# Fitting a nanobody to a crystallin domain

How can a binder cover a surface where oily and aromatic side chains lie among charged groups and exposed backbone? It has to pack against the former while leaving the latter with water or a polar partner. That is the problem posed by this beta/gamma crystallin 'Greek key' domain-containing protein from jawed vertebrates (Gnathostomata), of which the sequence below may be one domain.

Target: MGHQYYLKRGEYPDYQSWFGFNDCIRSCHSIPQHHGNYRIRLYDTEDFRGQMKEYVNDCSNINESFHVHDVLSSNVLDGYWIFYEEPGFKGKQFFLRPGEYRKYSNWGSANSRVGSIRRIVDFY

Starting nanobody (VHH): QVQLVESGGGLVRTGGSLRLSCAASGSLSHLNFFKWYRQAPGLQREWIATILGPNLTFYASSVEGRFTGSRENEETVYLYLNNLEPEDTAVYYCEVVDLNLRRSYWGQGTQVTVSS

Folding the sequences together gives this model.
Amino acid sequence: MGHQYYLKRGEYPDYQSWFGFNDCIRSCHSIPQHHGNYRIRLYDTEDFRGQMKEYVNDCSNINESFHVHDVLSSNVLDGYWIFYEEPGFKGKQFFLRPGEYRKYSNWGSANSRVGSIRRIVDFY
Amino acid sequence: QVQLVESGGGLVRTGGSLRLSCAASGSLSHLNFFKWYRQAPGLQREWIATILGPNLTFYASSVEGRFTGSRENEETVYLYLNNLEPEDTAVYYCEVVDLNLRRSYWGQGTQVTVSS
């Protein structure tokens, strides 16, 4: 059974879908340049009390970008995000909706490792 | 490159159920997720579900509690439509978003018709 959520935000990202000529039935489109808002803050302590780095784009190596040993809390201000335990979008994945994650167990992880993060573009 | 095929639509009476399938073929990367939309005649296409993983699906309020999405694998998802009403009559579209390639792919849709 899948989990069922109703998610309501005051504002959805602007979304454009466009259809061009395709070379096969039920074919592909490039994702339109979807300018939705994406913003997340990562913290090296619980409850947002330590060093913080804010991201509005994907990051393939958190250790190089943030220079911390641990990510112990996060605050997803806009958009939906995927955390990966390893750099390069590898390892266990955790999906985060907008909201506060005061400790790593709140996003379902058993540890503080966040090696890379990625926006979930075109969610809606 | 990637082709999506929706199936499982049809005619059903009010209160009935259907299972829609969406299967991708071709060179889809493993970093992907699926969405379902529907479009009733004369209306804009409506987002109804986003299926990220086997047990992680998000729903529009209009279908929450009645529709259930599931993901069988990286290339196949289902949408279970329960307690159908005439207002659910629409063409249902599946989309897959390939996060690595930053592309999405759409099927041609499958018609769901709910009679009173």

Every structure and outcome here is computed, and none has been measured. Numbering runs sequentially along each chain and follows no antibody scheme. Each mutant carries one mutation in the nanobody and is compared with the template, the best design so far, which at first is the starting sequence.

## F58N

What happens when a small amide replaces the aromatic ring at position 58 in CDR2?

Prediction: The mutant is a poorer predicted binder. F58 packs against the target's Y5, Y80 and F123, whereas with asparagine no reliable complex emerges. The amide probably offers too little surface to this aromatic cluster.

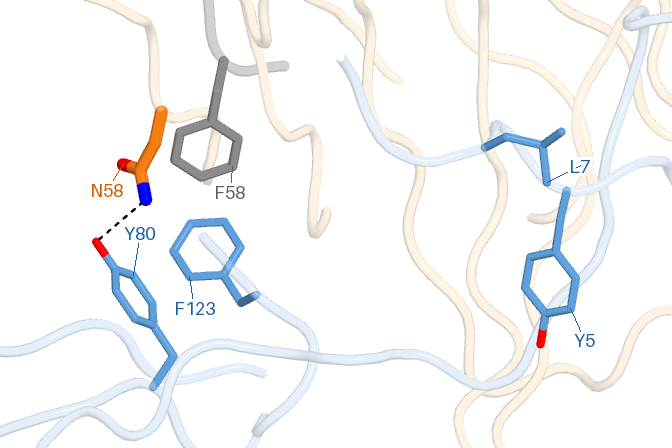
F58N beside target Y5, L7, Y80 and F123, with the old side chain in gray, the new one in orange and target residues in blue. Throughout, dashed lines are the polar contacts of just the one model drawn; the discussion ignores those that don't recur across predictions.

## L52V

How does the binder respond to shortening L52, in CDR2, to valine?

Prediction: It is predicted to bind more weakly. Leucine rests on the target's F95 and I120, and the valine mutant cannot be placed with confidence. Both side chains are hydrophobic, so reach or shape is the likely difference.

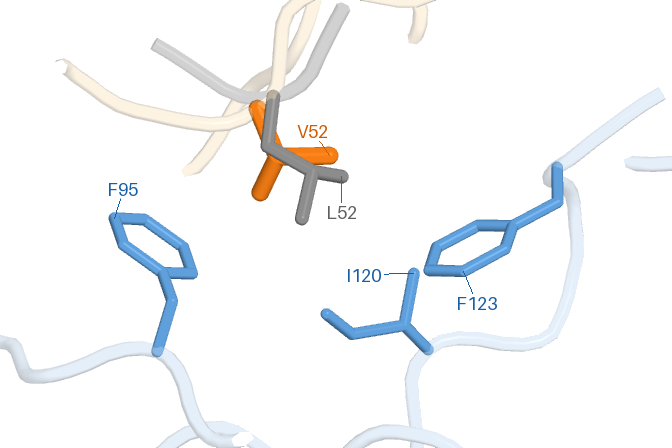
L52V with target F95, I120 and F123.

## S104T

What does an extra methyl group do at position 104 in CDR3?

Prediction: The calculation rates the mutant about level with the template. Serine's backbone hydrogen bonds to the backbone of target H29, a link that needs no particular side chain. Threonine keeps it and adds packing on H29 in a shifted pose, without evident benefit.

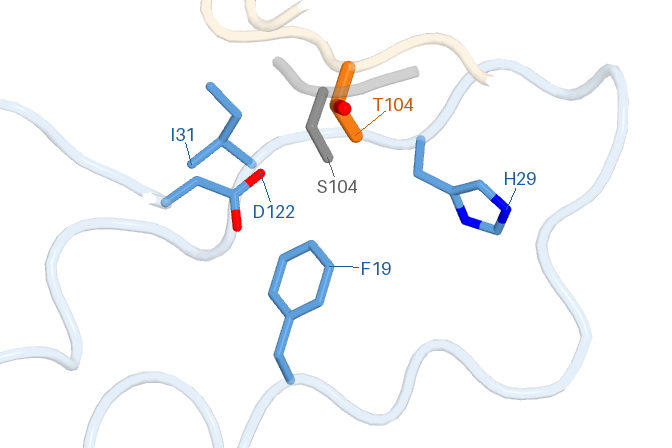
S104T with target F19, H29, I31 and D122.

## F58T

How does threonine, small and branched, fare in place of F58 in CDR2?

Prediction: The calculation disfavors it. The ring that lies against target Y5, Y80 and F123 is gone, and the binding mode becomes uncertain. As with asparagine, a small polar group seems unable to stand in for a broad aromatic face.

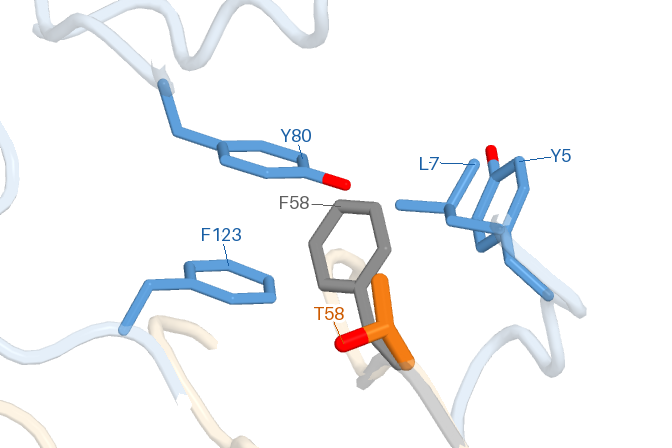
F58T, laid onto the template's pose, with target Y5, L7, Y80 and F123.

## F33Y

What follows from adding a hydroxyl to the ring of F33 in CDR1?

Prediction: Weaker binding is predicted. Phenylalanine packs on target I120 and F123, while tyrosine yields no dependable pose. The hydroxyl may crowd this nonpolar contact or be buried without a hydrogen-bond partner.

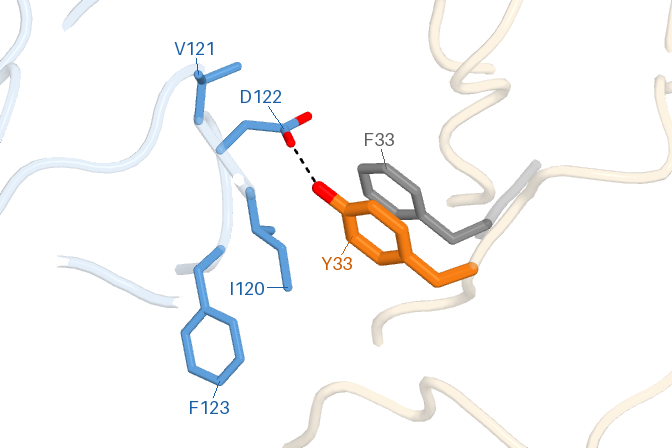
F33Y with target I120, V121, D122 and F123.

## N100D

What is the effect of a negative charge at position 100 in CDR3?

Prediction: Predicted binding is essentially unchanged. Asparagine only grazes target R118, and aspartate forms a salt bridge with it. The pose moves, adding packing of binder L31 on target R118, binder W47 on target L7 and binder L56 on target Y5. These gains do not explain the flat outcome, though the cost of taking water from charged groups may offset them. The template keeps N100.

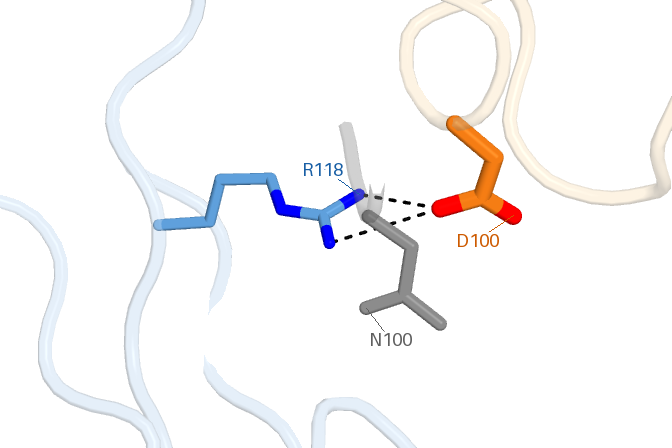
N100D with target R118.

## F33I

How does isoleucine compare with phenylalanine at position 33 in CDR1?

Prediction: It makes a poorer predicted binder. The ring's contact with target I120 and F123 gives way to an unresolved binding mode. Taken with the tyrosine mutant, this suggests that the position needs both a flat shape and a nonpolar edge.

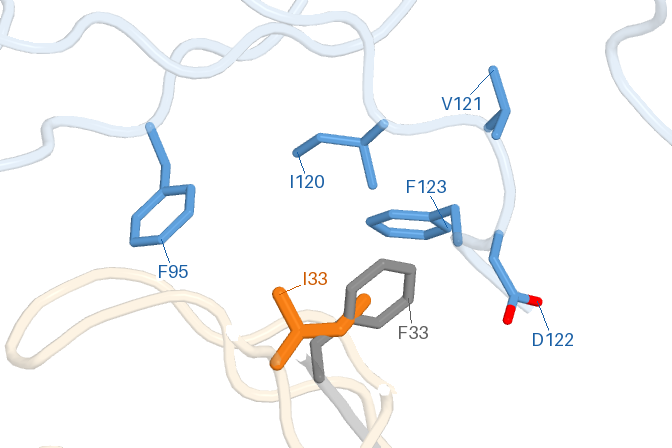
F33I with target F95, I120, V121, D122 and F123.

## Y59G

What happens when Y59 in CDR2 loses its side chain?

Prediction: The mutant is disfavored by the calculation. Tyrosine merely brushes target Y5 and Y6, yet the glycine version has no trustworthy pose. Such light contact hardly accounts for the result. Glycine may instead loosen the binder's own backbone beside F58.

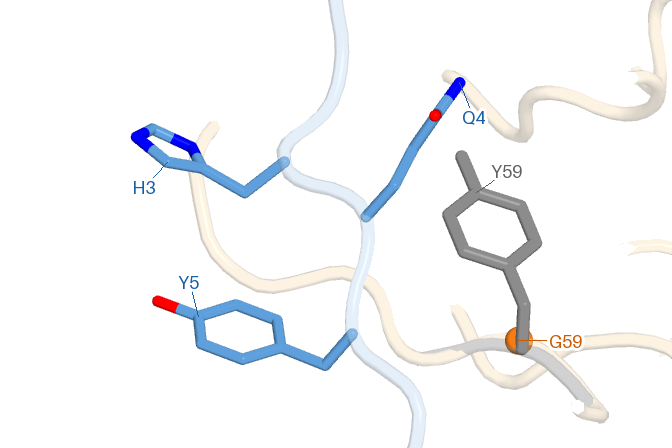
Y59G, laid onto the template's pose, with target H3, Q4 and Y5.

## L52I

What comes of exchanging L52 in CDR2 for its isomer, isoleucine?

Prediction: The mutant is predicted to bind more weakly. Leucine fits against target F95 and I120, but isoleucine leaves the complex ill defined. Size is unchanged, which points to shape: like valine, isoleucine branches next to the backbone.

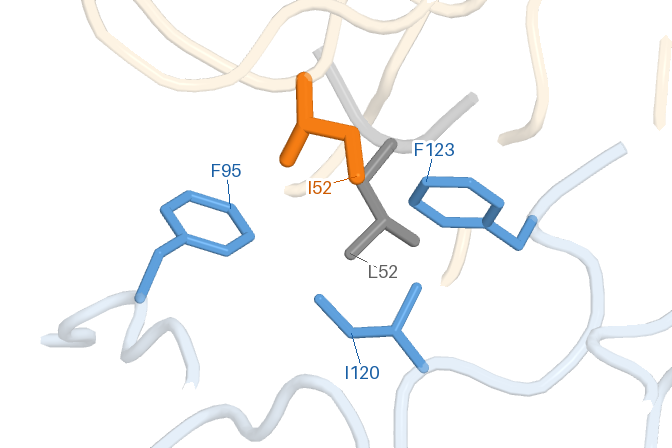
L52I with target F95, I120 and F123.

## T50Q

How does a longer polar side chain fare at position 50 in CDR2?

Prediction: Glutamine gives a poorer predicted binder. Threonine both hydrogen bonds to the backbone of target F123 and packs against that residue. The mutant has no convincing pose, perhaps because its amide overshoots a partner that a short hydroxyl meets neatly.

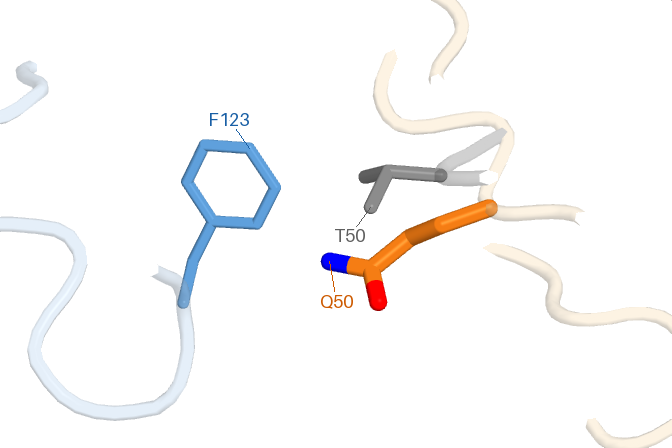
T50Q with target F123.

## L99W

What does the bulk of tryptophan do at position 99 in CDR3?

Prediction: The calculation disfavors the mutation. Leucine makes only glancing contact with target I82, R118, R119 and V121, and tryptophan yields no settled arrangement. A loose contact need not mean there is room for a large, rigid ring.

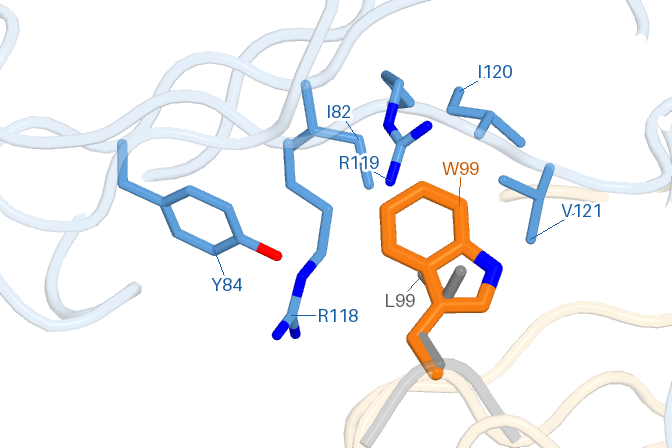
L99W, laid onto the template's pose, with target I82, Y84, R118, R119, I120 and V121.

## L101R

What is the effect of replacing L101 in CDR3 with positively charged arginine?

Prediction: The mutant and template are about equal as predicted binders. The pose shifts, but neither side chain holds a lasting contact with the target. The position probably faces solvent, where its chemistry matters little.

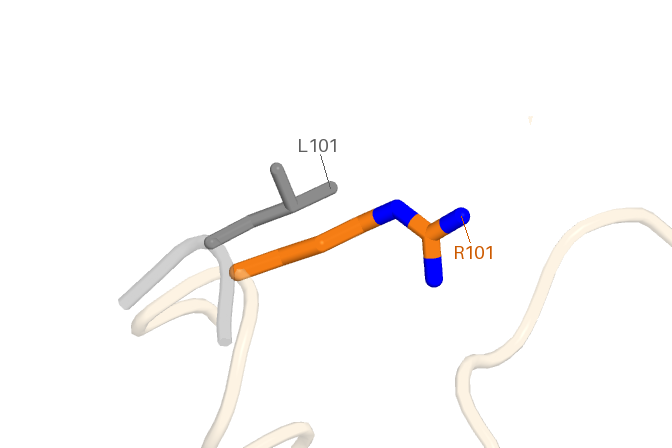
L101R, with no target residue near enough to be drawn.

## L31T

What happens when threonine takes the place of L31 in CDR1?

Prediction: The mutant is a better predicted binder. Leucine simply packs on target Y84. Threonine retains that packing and hydrogen bonds to both Y84 and target Q93, so its hydroxyl seems to suit this polar edge of the site. The pose adjusts, and binder F33 gains packing on target D122. L31T enters the template.

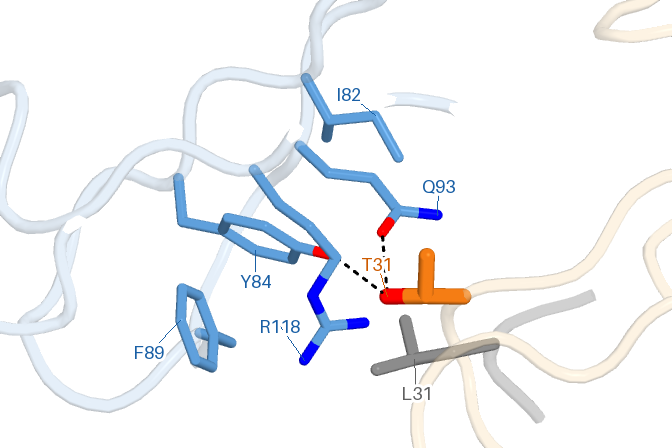
L31T with target I82, Y84, F89, Q93 and R118.

## L52G

How does the new template respond to glycine at position 52 in CDR2?

Prediction: It is predicted to bind far more weakly. No side chain remains to meet target F95 and I120, and no credible pose is found. Valine, isoleucine and glycine together suggest that this patch needs filling, and with leucine's particular shape.

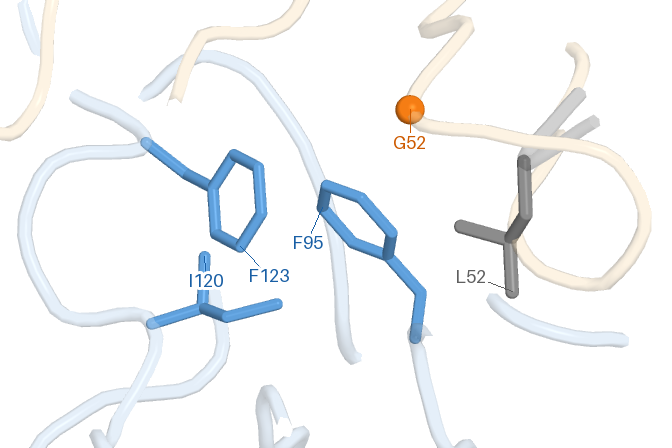
L52G with target F95, I120 and F123.

## D98Q

What follows from trading the charge of D98 in CDR3 for a neutral amide?

Prediction: The mutant is a poorer predicted binder. Neither aspartate nor glutamine touches the target consistently, so the contacts do not explain the outcome. The pose does move, and aspartate may help to shape the loop.

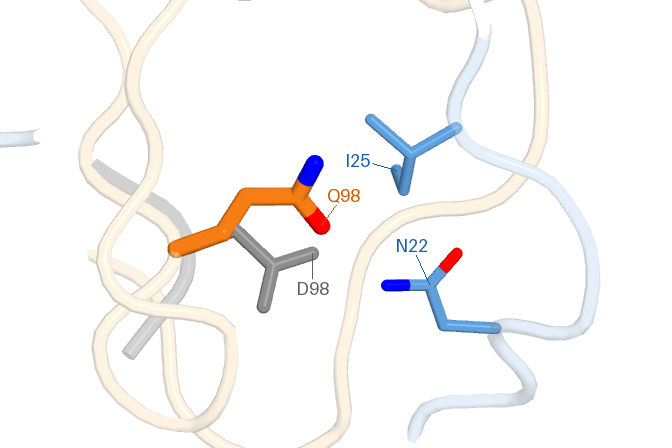
D98Q, with the old binder laid onto the new pose, near target N22 and I25.

## N100T

How does a hydroxyl compare with an amide at position 100 in CDR3?

Prediction: The calculation shows no real preference. In the current template N100 hydrogen bonds to target R118, and threonine does the same. Binder F33 picks up packing on target F123 as the pose shifts. Asparagine, aspartate and threonine can each offer arginine an oxygen, which may be why they fare alike. N100 stays.

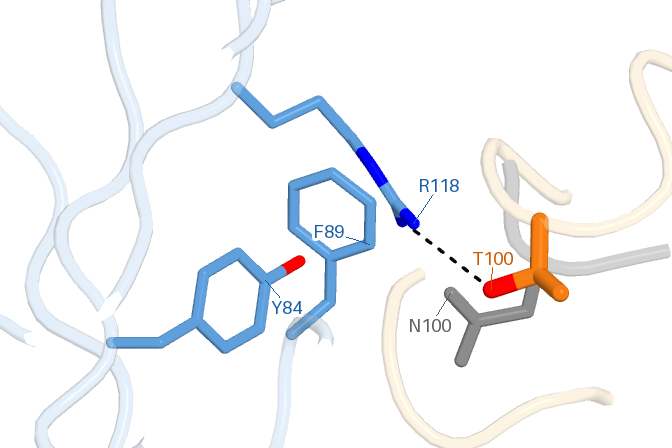
N100T with target Y84, F89 and R118.

## S104R

What does a long, positively charged side chain do at position 104 in CDR3?

Prediction: The mutant is predicted to bind more tightly. In the current template, S104 no longer has a stable target contact. Arginine, in an altered pose, forms a salt bridge with target D122. It probably succeeds by supplying reach and charge that serine and threonine lack. S104R joins L31T in the template.

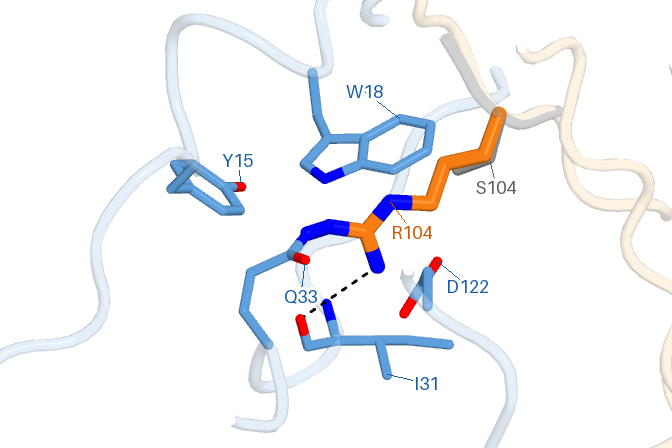
S104R, with the old binder laid onto the new pose, near target Y15, W18, I31, Q33 and D122.

## L56Q

What happens when L56 in CDR2 becomes glutamine?

Prediction: The calculation favors the mutant. Leucine packs on target F95, whereas glutamine hydrogen bonds to that residue's backbone. With the accompanying shift, binder H30 hydrogen bonds to the backbone of target F89, and binder L52 packs on target F123. The benefit may come from both the new backbone pairing and the reseating. L56Q is carried forward.

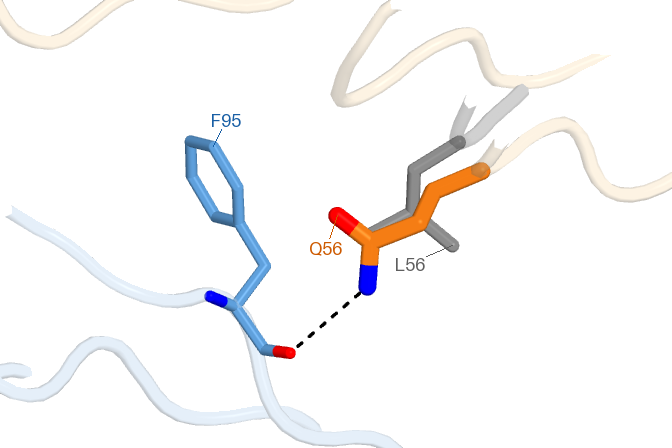
L56Q with target F95.

## F58Y

What is the effect of adding a hydroxyl to F58 in CDR2?

Prediction: Predicted binding stays about the same. F58 now lies against target Y80, R97 and F123, and tyrosine keeps those partners despite a change of pose. Set beside asparagine and threonine, this suggests that the ring is what counts. The template retains F58.

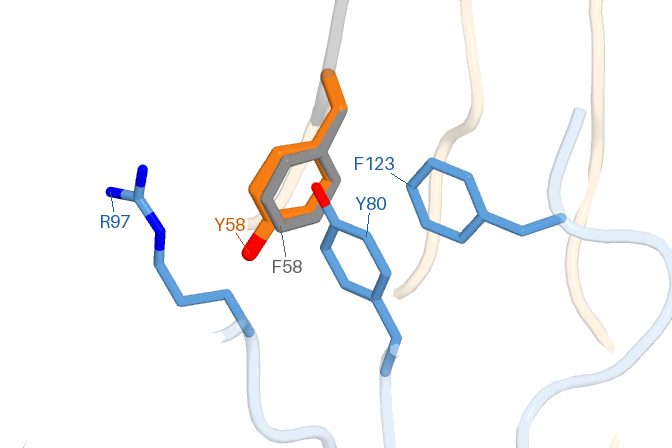
F58Y, with the old binder laid onto the new pose, near target Y80, R97 and F123.

## The final design

The best design combines L31T, L56Q and S104R. It is a far better predicted binder than the starting nanobody, and its interface is modelled with confidence.

Final sequence: QVQLVESGGGLVRTGGSLRLSCAASGSLSHTNFFKWYRQAPGLQREWIATILGPNQTFYASSVEGRFTGSRENEETVYLYLNNLEPEDTAVYYCEVVDLNLRRRYWGQGTQVTVSS

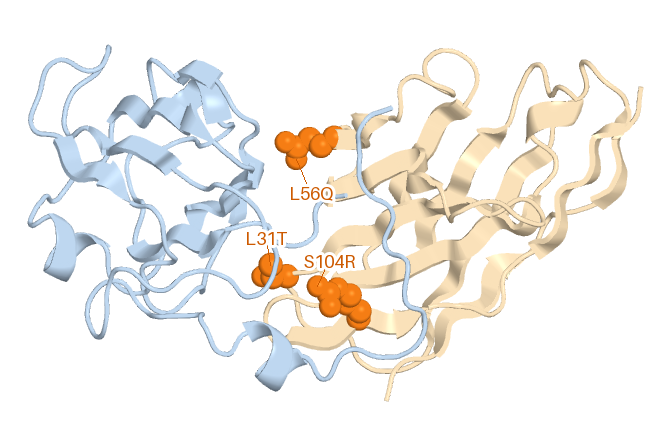
The final complex, with the target in pale blue, the binder in pale orange and the side chains that differ from the start as orange spheres.

## What this target wants from a binder

The predictions favor a closely fitted nonpolar core over the target's Y80, F95, I120 and F123. On the binder, that means phenylalanine at 33, leucine at 52 and an aromatic ring at 58, with a compact threonine at 50 reaching the backbone of target F123. Binder K35 and Y37 also hydrogen bond to the backbone of the target's C-terminal tail, though no mutant tests them.

Around that core, the calculation favors polar side chains with specific partners: threonine at 31 for target Y84 and Q93, glutamine at 56 for the backbone of target F95, and arginine at 104 for target D122. Binder position 100 accepts several small polar residues facing target R118, and 101 tolerates leucine or arginine.

The predictions argue against reshaping binder F33 or L52, even conservatively, and against small polar residues at 58, glutamine at 50 or tryptophan at 99. They also favor keeping binder Y59 and D98, although neither makes much contact with the target.